Researcher: A methionine sits between two cysteines in our target, an HMA domain-containing protein from Flavobacteriales, and we have a 77-residue minibinder to pair with it.

The target sequence is: MKSLKNIIGLILLTVFVTACKNETAPEVVTVEVETATEEVVTLDPNATYAKAEFTIEGMTCAMGCAKTIEKKMAKMEGVKSATVDFDKKLAMVEYDEAKVTPTSLEEVVKKTGDMYSVTDMHSVDAFGEN

The starting design is: GLSKKEAVAIIKKIIPIIFPIVVEKNRGNLDPKKIHEDMEIELFKIIKKLVDDEDDRYEVLRDANPDIMANIALLQQ

Folding the sequences together gives this model.
Amino acid sequence: MKSLKNIIGLILLTVFVTACKNETAPEVVTVEVETATEEVVTLDPNATYAKAEFTIEGMTCAMGCAKTIEKKMAKMEGVKSATVDFDKKLAMVEYDEAKVTPTSLEEVVKKTGDMYSVTDMHSVDAFGEN
Amino acid sequence: GLSKKEAVAIIKKIIPIIFPIVVEKNRGNLDPKKIHEDMEIELFKIIKKLVDDEDDRYEVLRDANPDIMANIALLQQ
């Protein structure tokens, strides 16, 4: 029984299927759309974003204090941007109102260090009034 | 890389060595705020060699800050 020729024919069929499916994705380009848009986005494009400014008291250092707080706020789900200015003692945060609240921002600051406190929490239309 | 606690201990010993050098660089204007900033910059260069995790590096500076402030207080005497 000489099945080598039949085996070659079967291999060609298998290679054809895999080779042709190198990019079945053209019509399933939607796969990228489905996966990219619906579950992985931490920032909801339909969300309402707010800007808050507030003062952080108790920071004694620019890199060890202000940068640490800034990085922790920026990692919160729904925070679009966070900046902490050590010299002005000023935090500037843009966030999704559905996921972040002024209270949750204050909690993150206080969890970073017991010496920190938040004052003058308020909404702004644009950063840099100060 | 070293742990945060190990790095803090080392940095605290280095601060009095680095401090006179930073003061000399600023002798035209001994502004405590500027000297503190320069201290953090110089110490962070060393911390990056000691600690691998970026978040821990900033926390080493936070934990060493009392020693920086103590040295700066001597300038105001």

Modeller: Every structure and outcome here is computed by a prediction model, with no laboratory measurement behind it. Each candidate is compared with the working design, the best so far. Mutations are always in the binder, and the partners I name for them belong to the target.

Researcher: What happens with E54→N and N65→D, both in helix 3?

Modeller: The starting design has no reliable placement on the target, so neither residue has known partners. The calculation disfavors this candidate. It also lacks a dependable pose, leaving no contacts to explain why.

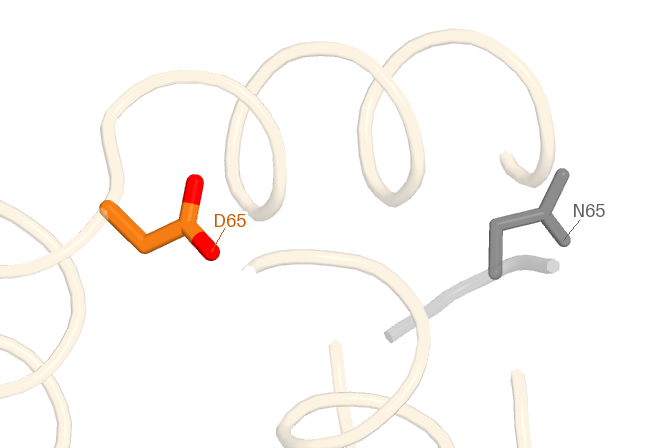
N65→D has no target residue close enough to draw; close-ups show old side chains in gray, new ones in orange and target residues in blue. In every panel, a dashed line is a polar contact in that particular model; the text goes by what most predictions agree on, which may be fewer bonds.

Researcher: And E40→R in helix 2 with E54→R?

Modeller: Again the old residues have no assignable contacts. Reversing both charges is predicted to be harmful. The placement remains uncertain, so the cause is unclear, and we keep the starting design.

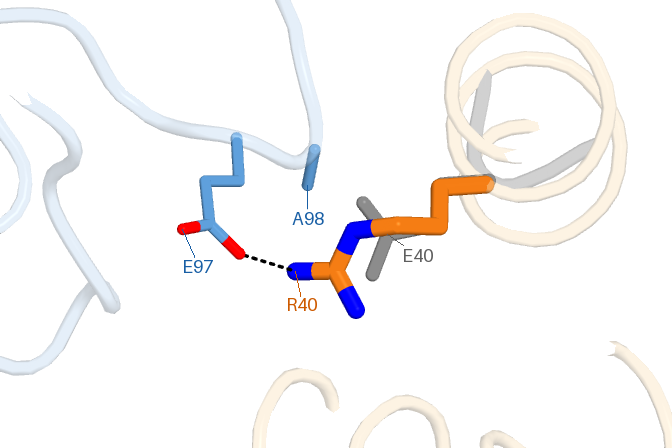
E40→R is shown with target E97 and A98.

Researcher: What about K13→R in helix 1 and R62→Q in helix 3?

Modeller: Neither has established partners beforehand. The modelled interface improves greatly, and this becomes the working design. Q62 rests against target G64, T68 and Y116, and hydrogen-bonds to Y116 and the T112 backbone. R13 makes no lasting contact, so Q62 is the likelier contributor, though the mutations aren't separated. Its neutral amide may fit where arginine was too long or was repelled by the target's lysines.

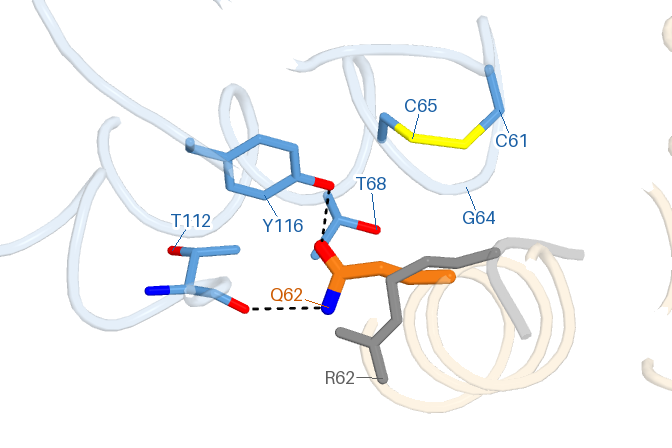
R62→Q is shown among target C61, G64, C65, T68, T112 and Y116.

Researcher: How do E40→D and E59→F fare?

Modeller: E40 lies against target M63 and hydrogen-bonds to the backbone of A62, M63 and G64, while E59, in helix 3, forms a salt bridge with K72. The pair is predicted to be very damaging, and the pose becomes unreliable. E40 probably caps the backbone NH groups at the start of a target helix, which a shorter aspartate may not reach. Phenylalanine also cannot form the salt bridge.

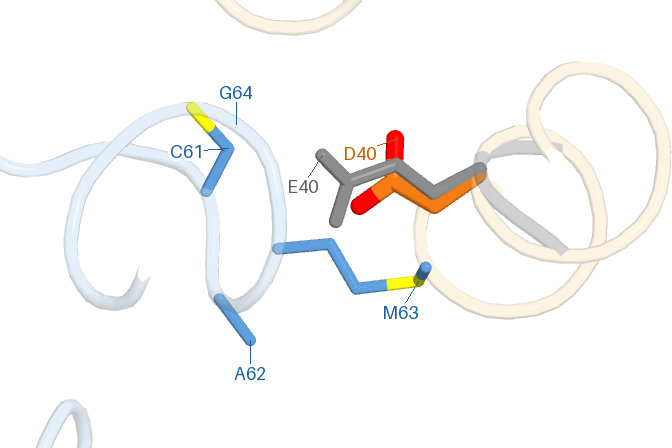
E40→D is shown beside target C61, A62, M63 and G64.

Researcher: Suppose we make N29→K in a loop, plus Y58→D in helix 3.

Modeller: N29 has no regular partner. Y58 packs against target M63, K67 and K71, with a backbone hydrogen bond to T68. The calculation strongly disfavors this candidate and finds no clear placement. I suspect the lost ring, which covers methionine and the nonpolar stems of the lysines as aspartate cannot.

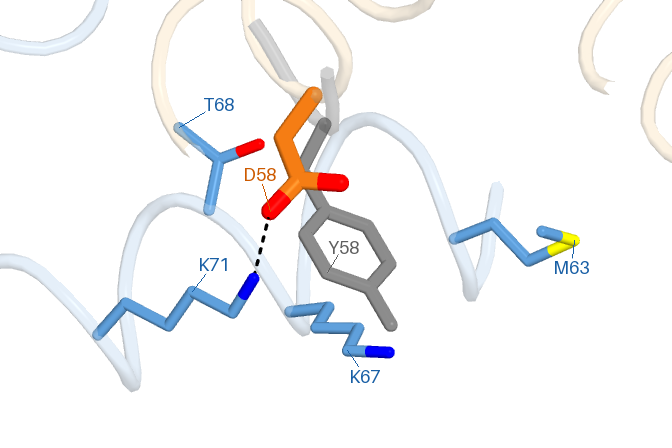
Y58→D is shown with target M63, K67, T68 and K71.

Researcher: What do L61→A and N65→S do in helix 3?

Modeller: L61 sits against target M63 and G64; N65 hydrogen-bonds to T60 and touches C61. Binding is predicted to weaken considerably. The binder shifts, with S65 keeping both contacts but A61 only grazing G64. That suggests leucine's bulk helps seat the helix against M63.

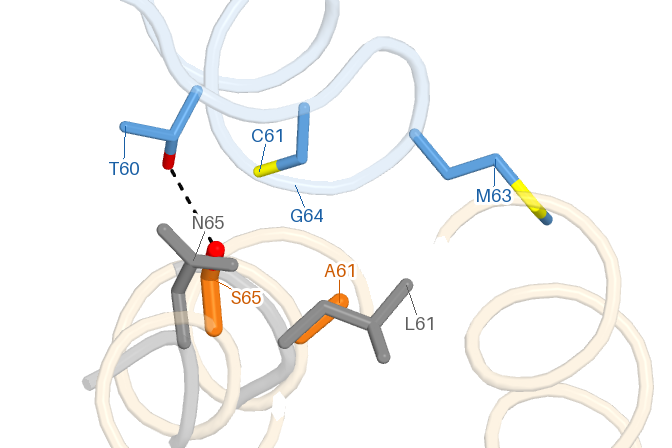
L61→A and N65→S are shown near target T60, C61, M63 and G64.

Researcher: And E40→S together with Y58→F?

Modeller: E40 holds the target's A62–G64 backbone, and Y58 spans M63, K67, T68 and K71. The modelled interface deteriorates sharply. The binder adopts a different pose: S40 bonds to the T60 backbone and touches T60 and F86, while F58 meets A62, M63, K67 and F86. Losing the glutamate's anchoring could explain this, so we can't conclude that the tyrosine hydroxyl matters.

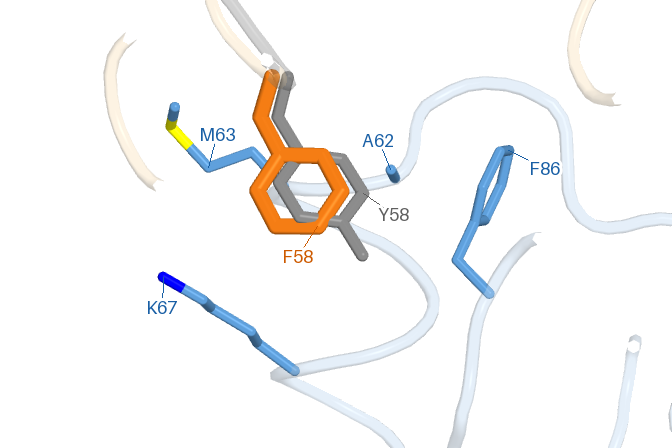
Y58→F is shown with target A62, M63, K67 and F86.

Researcher: Where do E59→Q and Q62→L take us?

Modeller: E59 pairs with target K72; Q62 packs at G64, T68 and Y116 and bonds to T112 and Y116. This combination is predicted to be very harmful. Q59 still hydrogen-bonds to K72, but without the charge attraction. L62 touches G64, C65 and T68 yet cannot make glutamine's hydrogen bonds. Packing alone may be insufficient there.

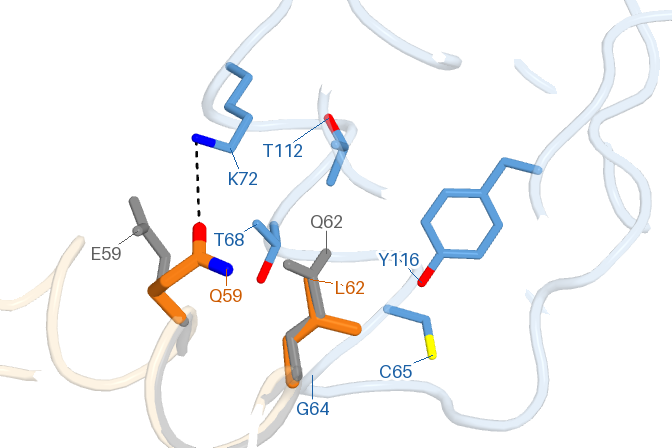
E59→Q and Q62→L are shown with target G64, C65, T68, K72, T112 and Y116.

Researcher: What about K33→I and E40→L, both in helix 2?

Modeller: K33 forms a salt bridge with target D87, and E40 bonds to the backbone around M63. The calculation disfavors these by a wide margin, and no trustworthy pose remains. Both polar interactions become impossible, and leucine would probably leave the target's backbone NH groups covered but unpartnered.

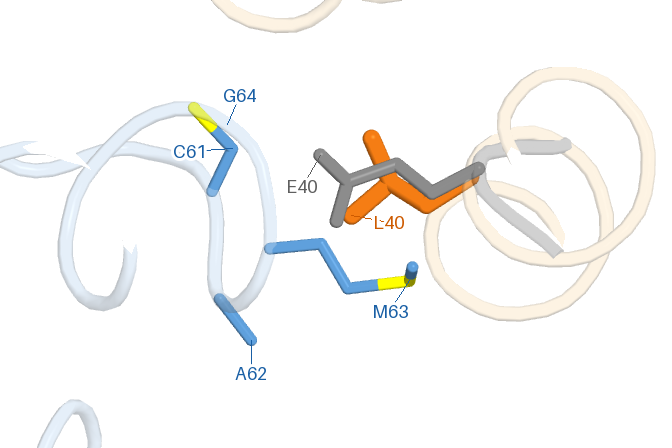
E40→L is shown beside target C61, A62, M63 and G64.

Researcher: How about E54→D with N65→H?

Modeller: E54 lies along target K71 and forms a salt bridge with it; N65 meets T60 and C61. A large loss of binding is predicted, with the placement now uncertain. Aspartate keeps the charge but has less reach, and histidine may crowd the target's cysteine loop. Either could be responsible.

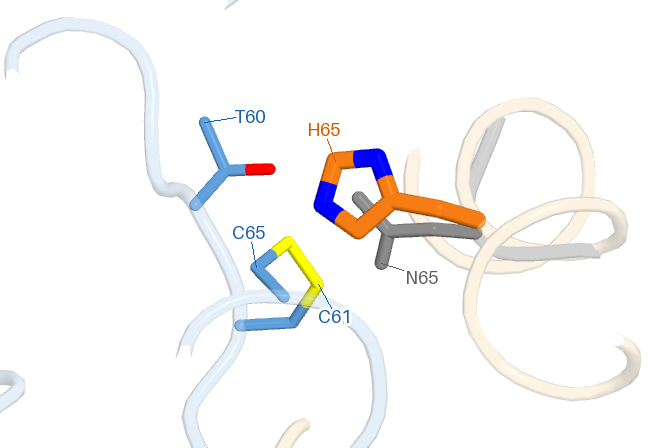
N65→H is shown with target T60, C61 and C65.

Researcher: And if we combine K33→D and Q62→T?

Modeller: K33 pairs with target D87, while Q62 reaches across to T112 and Y116. The change is predicted to be severely damaging, leaving no dependable pose. Aspartate would face a like charge, and threonine, although polar, is probably too short to replace glutamine's bonds.

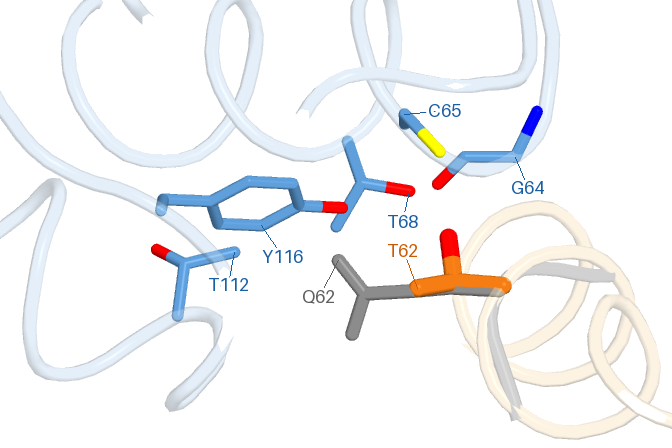
Q62→T is shown among target G64, C65, T68, T112 and Y116.

Researcher: What comes of K33→Q and E59→D?

Modeller: The originals form salt bridges with target D87 and K72, respectively. The modelled interface deteriorates markedly. Q33 merely brushes F86 and D87, while D59 keeps its bridge to K72. Elsewhere, binder E40 gains contact with target C61 and binder M69 with target T60, but binder E54 stops packing on K71. The lost D87 bridge or a small adjustment around the shorter acid may contribute, though these contacts don't fully explain so large an effect.

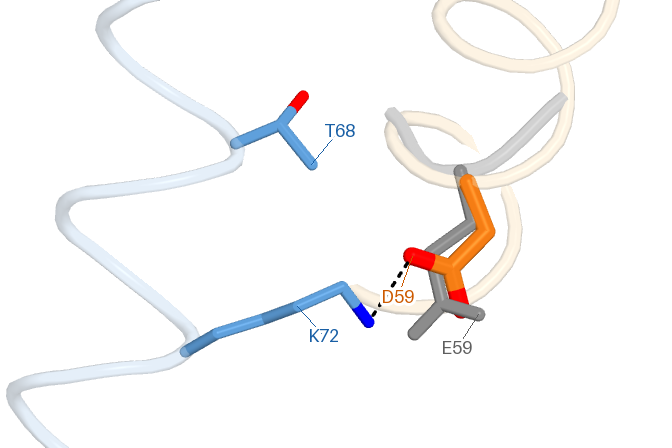
E59→D is shown with target T68 and K72.

Researcher: What of L2→P in the N-terminal loop and D67→E in helix 3?

Modeller: Neither residue consistently touches the target. The pair is predicted to be helpful, and both mutations enter the working design. The new residues also make no regular contact, so the interface offers no explanation. Glutamate generally suits helices better than aspartate, which might steady helix 3.

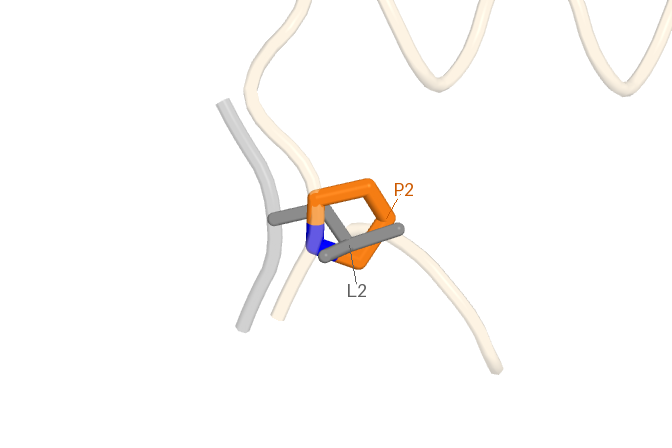
L2→P is shown, with no target residue near enough to draw.

Researcher: How does helix 3 respond to D55→W and N65→L?

Modeller: D55 touches target K71 and forms salt bridges with K71 and K75; N65 bonds to T60 beside C61. The calculation heavily disfavors this candidate and cannot place it reliably. Both replacements are hydrophobic, and the likely cost is the loss of charge pairing and the T60 hydrogen bond.

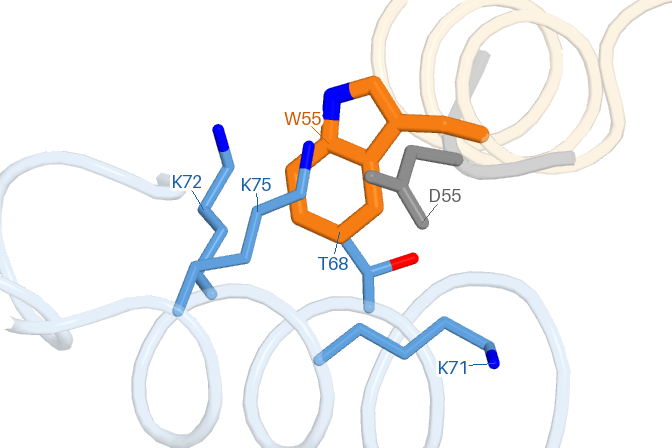
D55→W is shown with target T68, K71, K72 and K75.

Researcher: And E37→L in helix 2, with V51→L in a loop?

Modeller: Neither has a persistent partner on the target. These mutations are predicted to strengthen binding, and the working design takes both. L37 now packs against target M63, while L51 makes no regular contact. More nonpolar cover for the methionine is a plausible reason, although L37 never appears without L51.

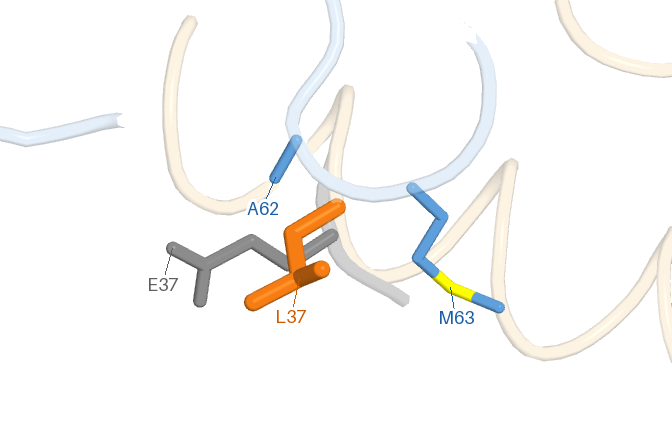
E37→L is shown beside target A62 and M63.

Researcher: What happens with Y58→H and L61→G?

Modeller: Both originals press on target M63, with Y58 also meeting K67, T68 and K71, and L61 meeting G64. The modelled interface deteriorates badly, and the pose is no longer clear. Histidine is smaller and more polar than tyrosine, while glycine removes a side chain and may loosen the helix. Together they probably uncover M63.

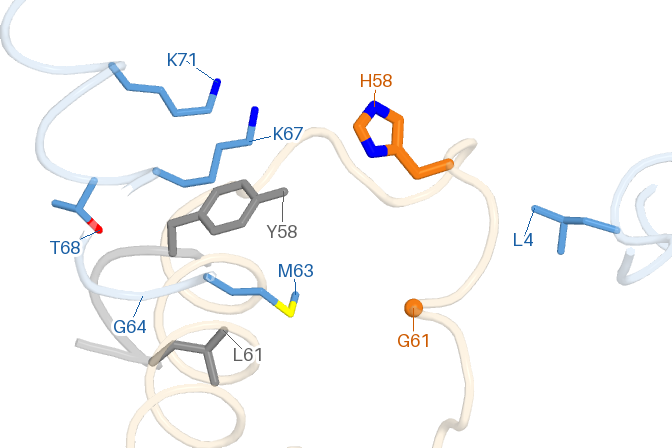
Y58→H and L61→G are shown with target M63, G64, K67, T68 and K71.

Researcher: What about Y58→L with L61→Y?

Modeller: That exchanges the tyrosine lying across target M63, K67 and K71 with the leucine at M63 and G64. The swap is predicted to weaken binding greatly, and no convincing placement survives. Composition is unchanged, so shape seems to matter: a ring may be too large against G64, and leucine too small to span the lysines.

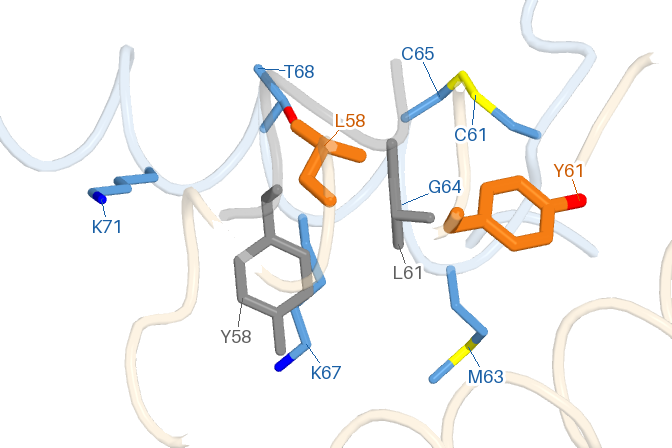
Y58→L and L61→Y are shown with target C61, M63, G64, C65, K67, T68 and K71.

Researcher: And E40→A plus E59→Q?

Modeller: E40 touches target C61 and M63 and bonds to the A62–G64 backbone; E59 pairs with K72. The calculation comes out strongly against this candidate, whose pose is uncertain. Alanine cannot accept those hydrogen bonds and glutamine lacks the charge, so two anchors probably weaken together.

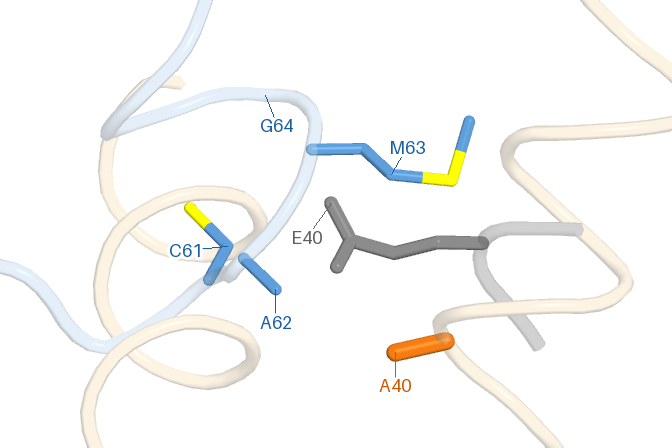
E40→A is shown beside target C61, A62, M63 and G64.

Researcher: How do E54→L and D55→Q fare?

Modeller: Both acids form salt bridges with target K71, which E54 also packs against, and D55 reaches K75 too. Replacing them is predicted to be highly damaging, with no reliable pose. Neutral side chains presumably fail to complement this positive patch.

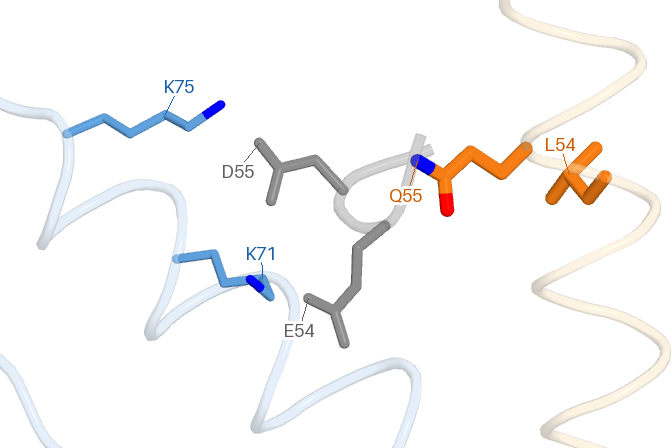
E54→L and D55→Q are shown with target K71 and K75.

Researcher: Which design comes out best overall?

Modeller: The one carrying L2→P, K13→R, E37→L, V51→L, R62→Q and D67→E. It is strongly favored over the start and has a confidently predicted interface.

Its sequence is: GPSKKEAVAIIKRIIPIIFPIVVEKNRGNLDPKKIHLDMEIELFKIIKKLLDDEDDRYEVLQDANPEIMANIALLQQ

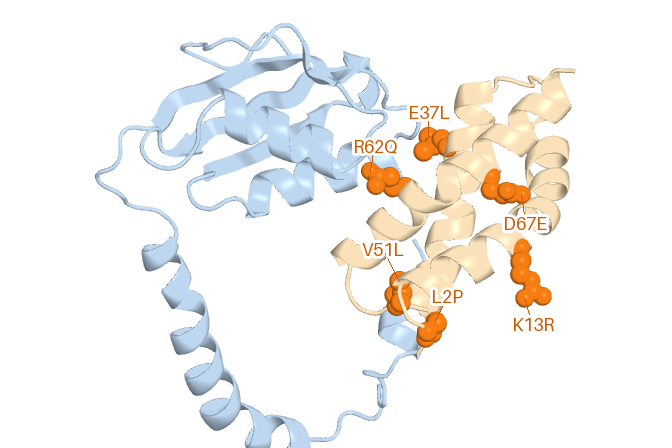
The final complex shows the target in pale blue, the binder in pale orange, and side chains that differ from the start as orange spheres.

Researcher: So what does this target want from a binder?

Modeller: The predictions favor a nonpolar cradle for target M63, built from binder L37, F44, Y58 and L61, with the aromatic ring at 58 and leucine at 61. They favor glutamate at binder position 40 to meet the target's A62–G64 backbone, and glutamine at 62 to reach target T112 and Y116. Binder N65 supplies a compact polar partner for target T60, with binder H36 and M69 touching C61 and T60, respectively. Target K71, K72 and K75 are best met by the binder's acids E54, D55 and E59. Binder K33 is worth keeping, although its bridge to target D87 is not among the final contacts.

Mutations came in pairs, so individual roles remain inferences. Still, the predictions argue against shortening or neutralizing the interface acids, replacing hydrogen-bonding side chains with hydrophobic ones, and shrinking or swapping the residues around target M63.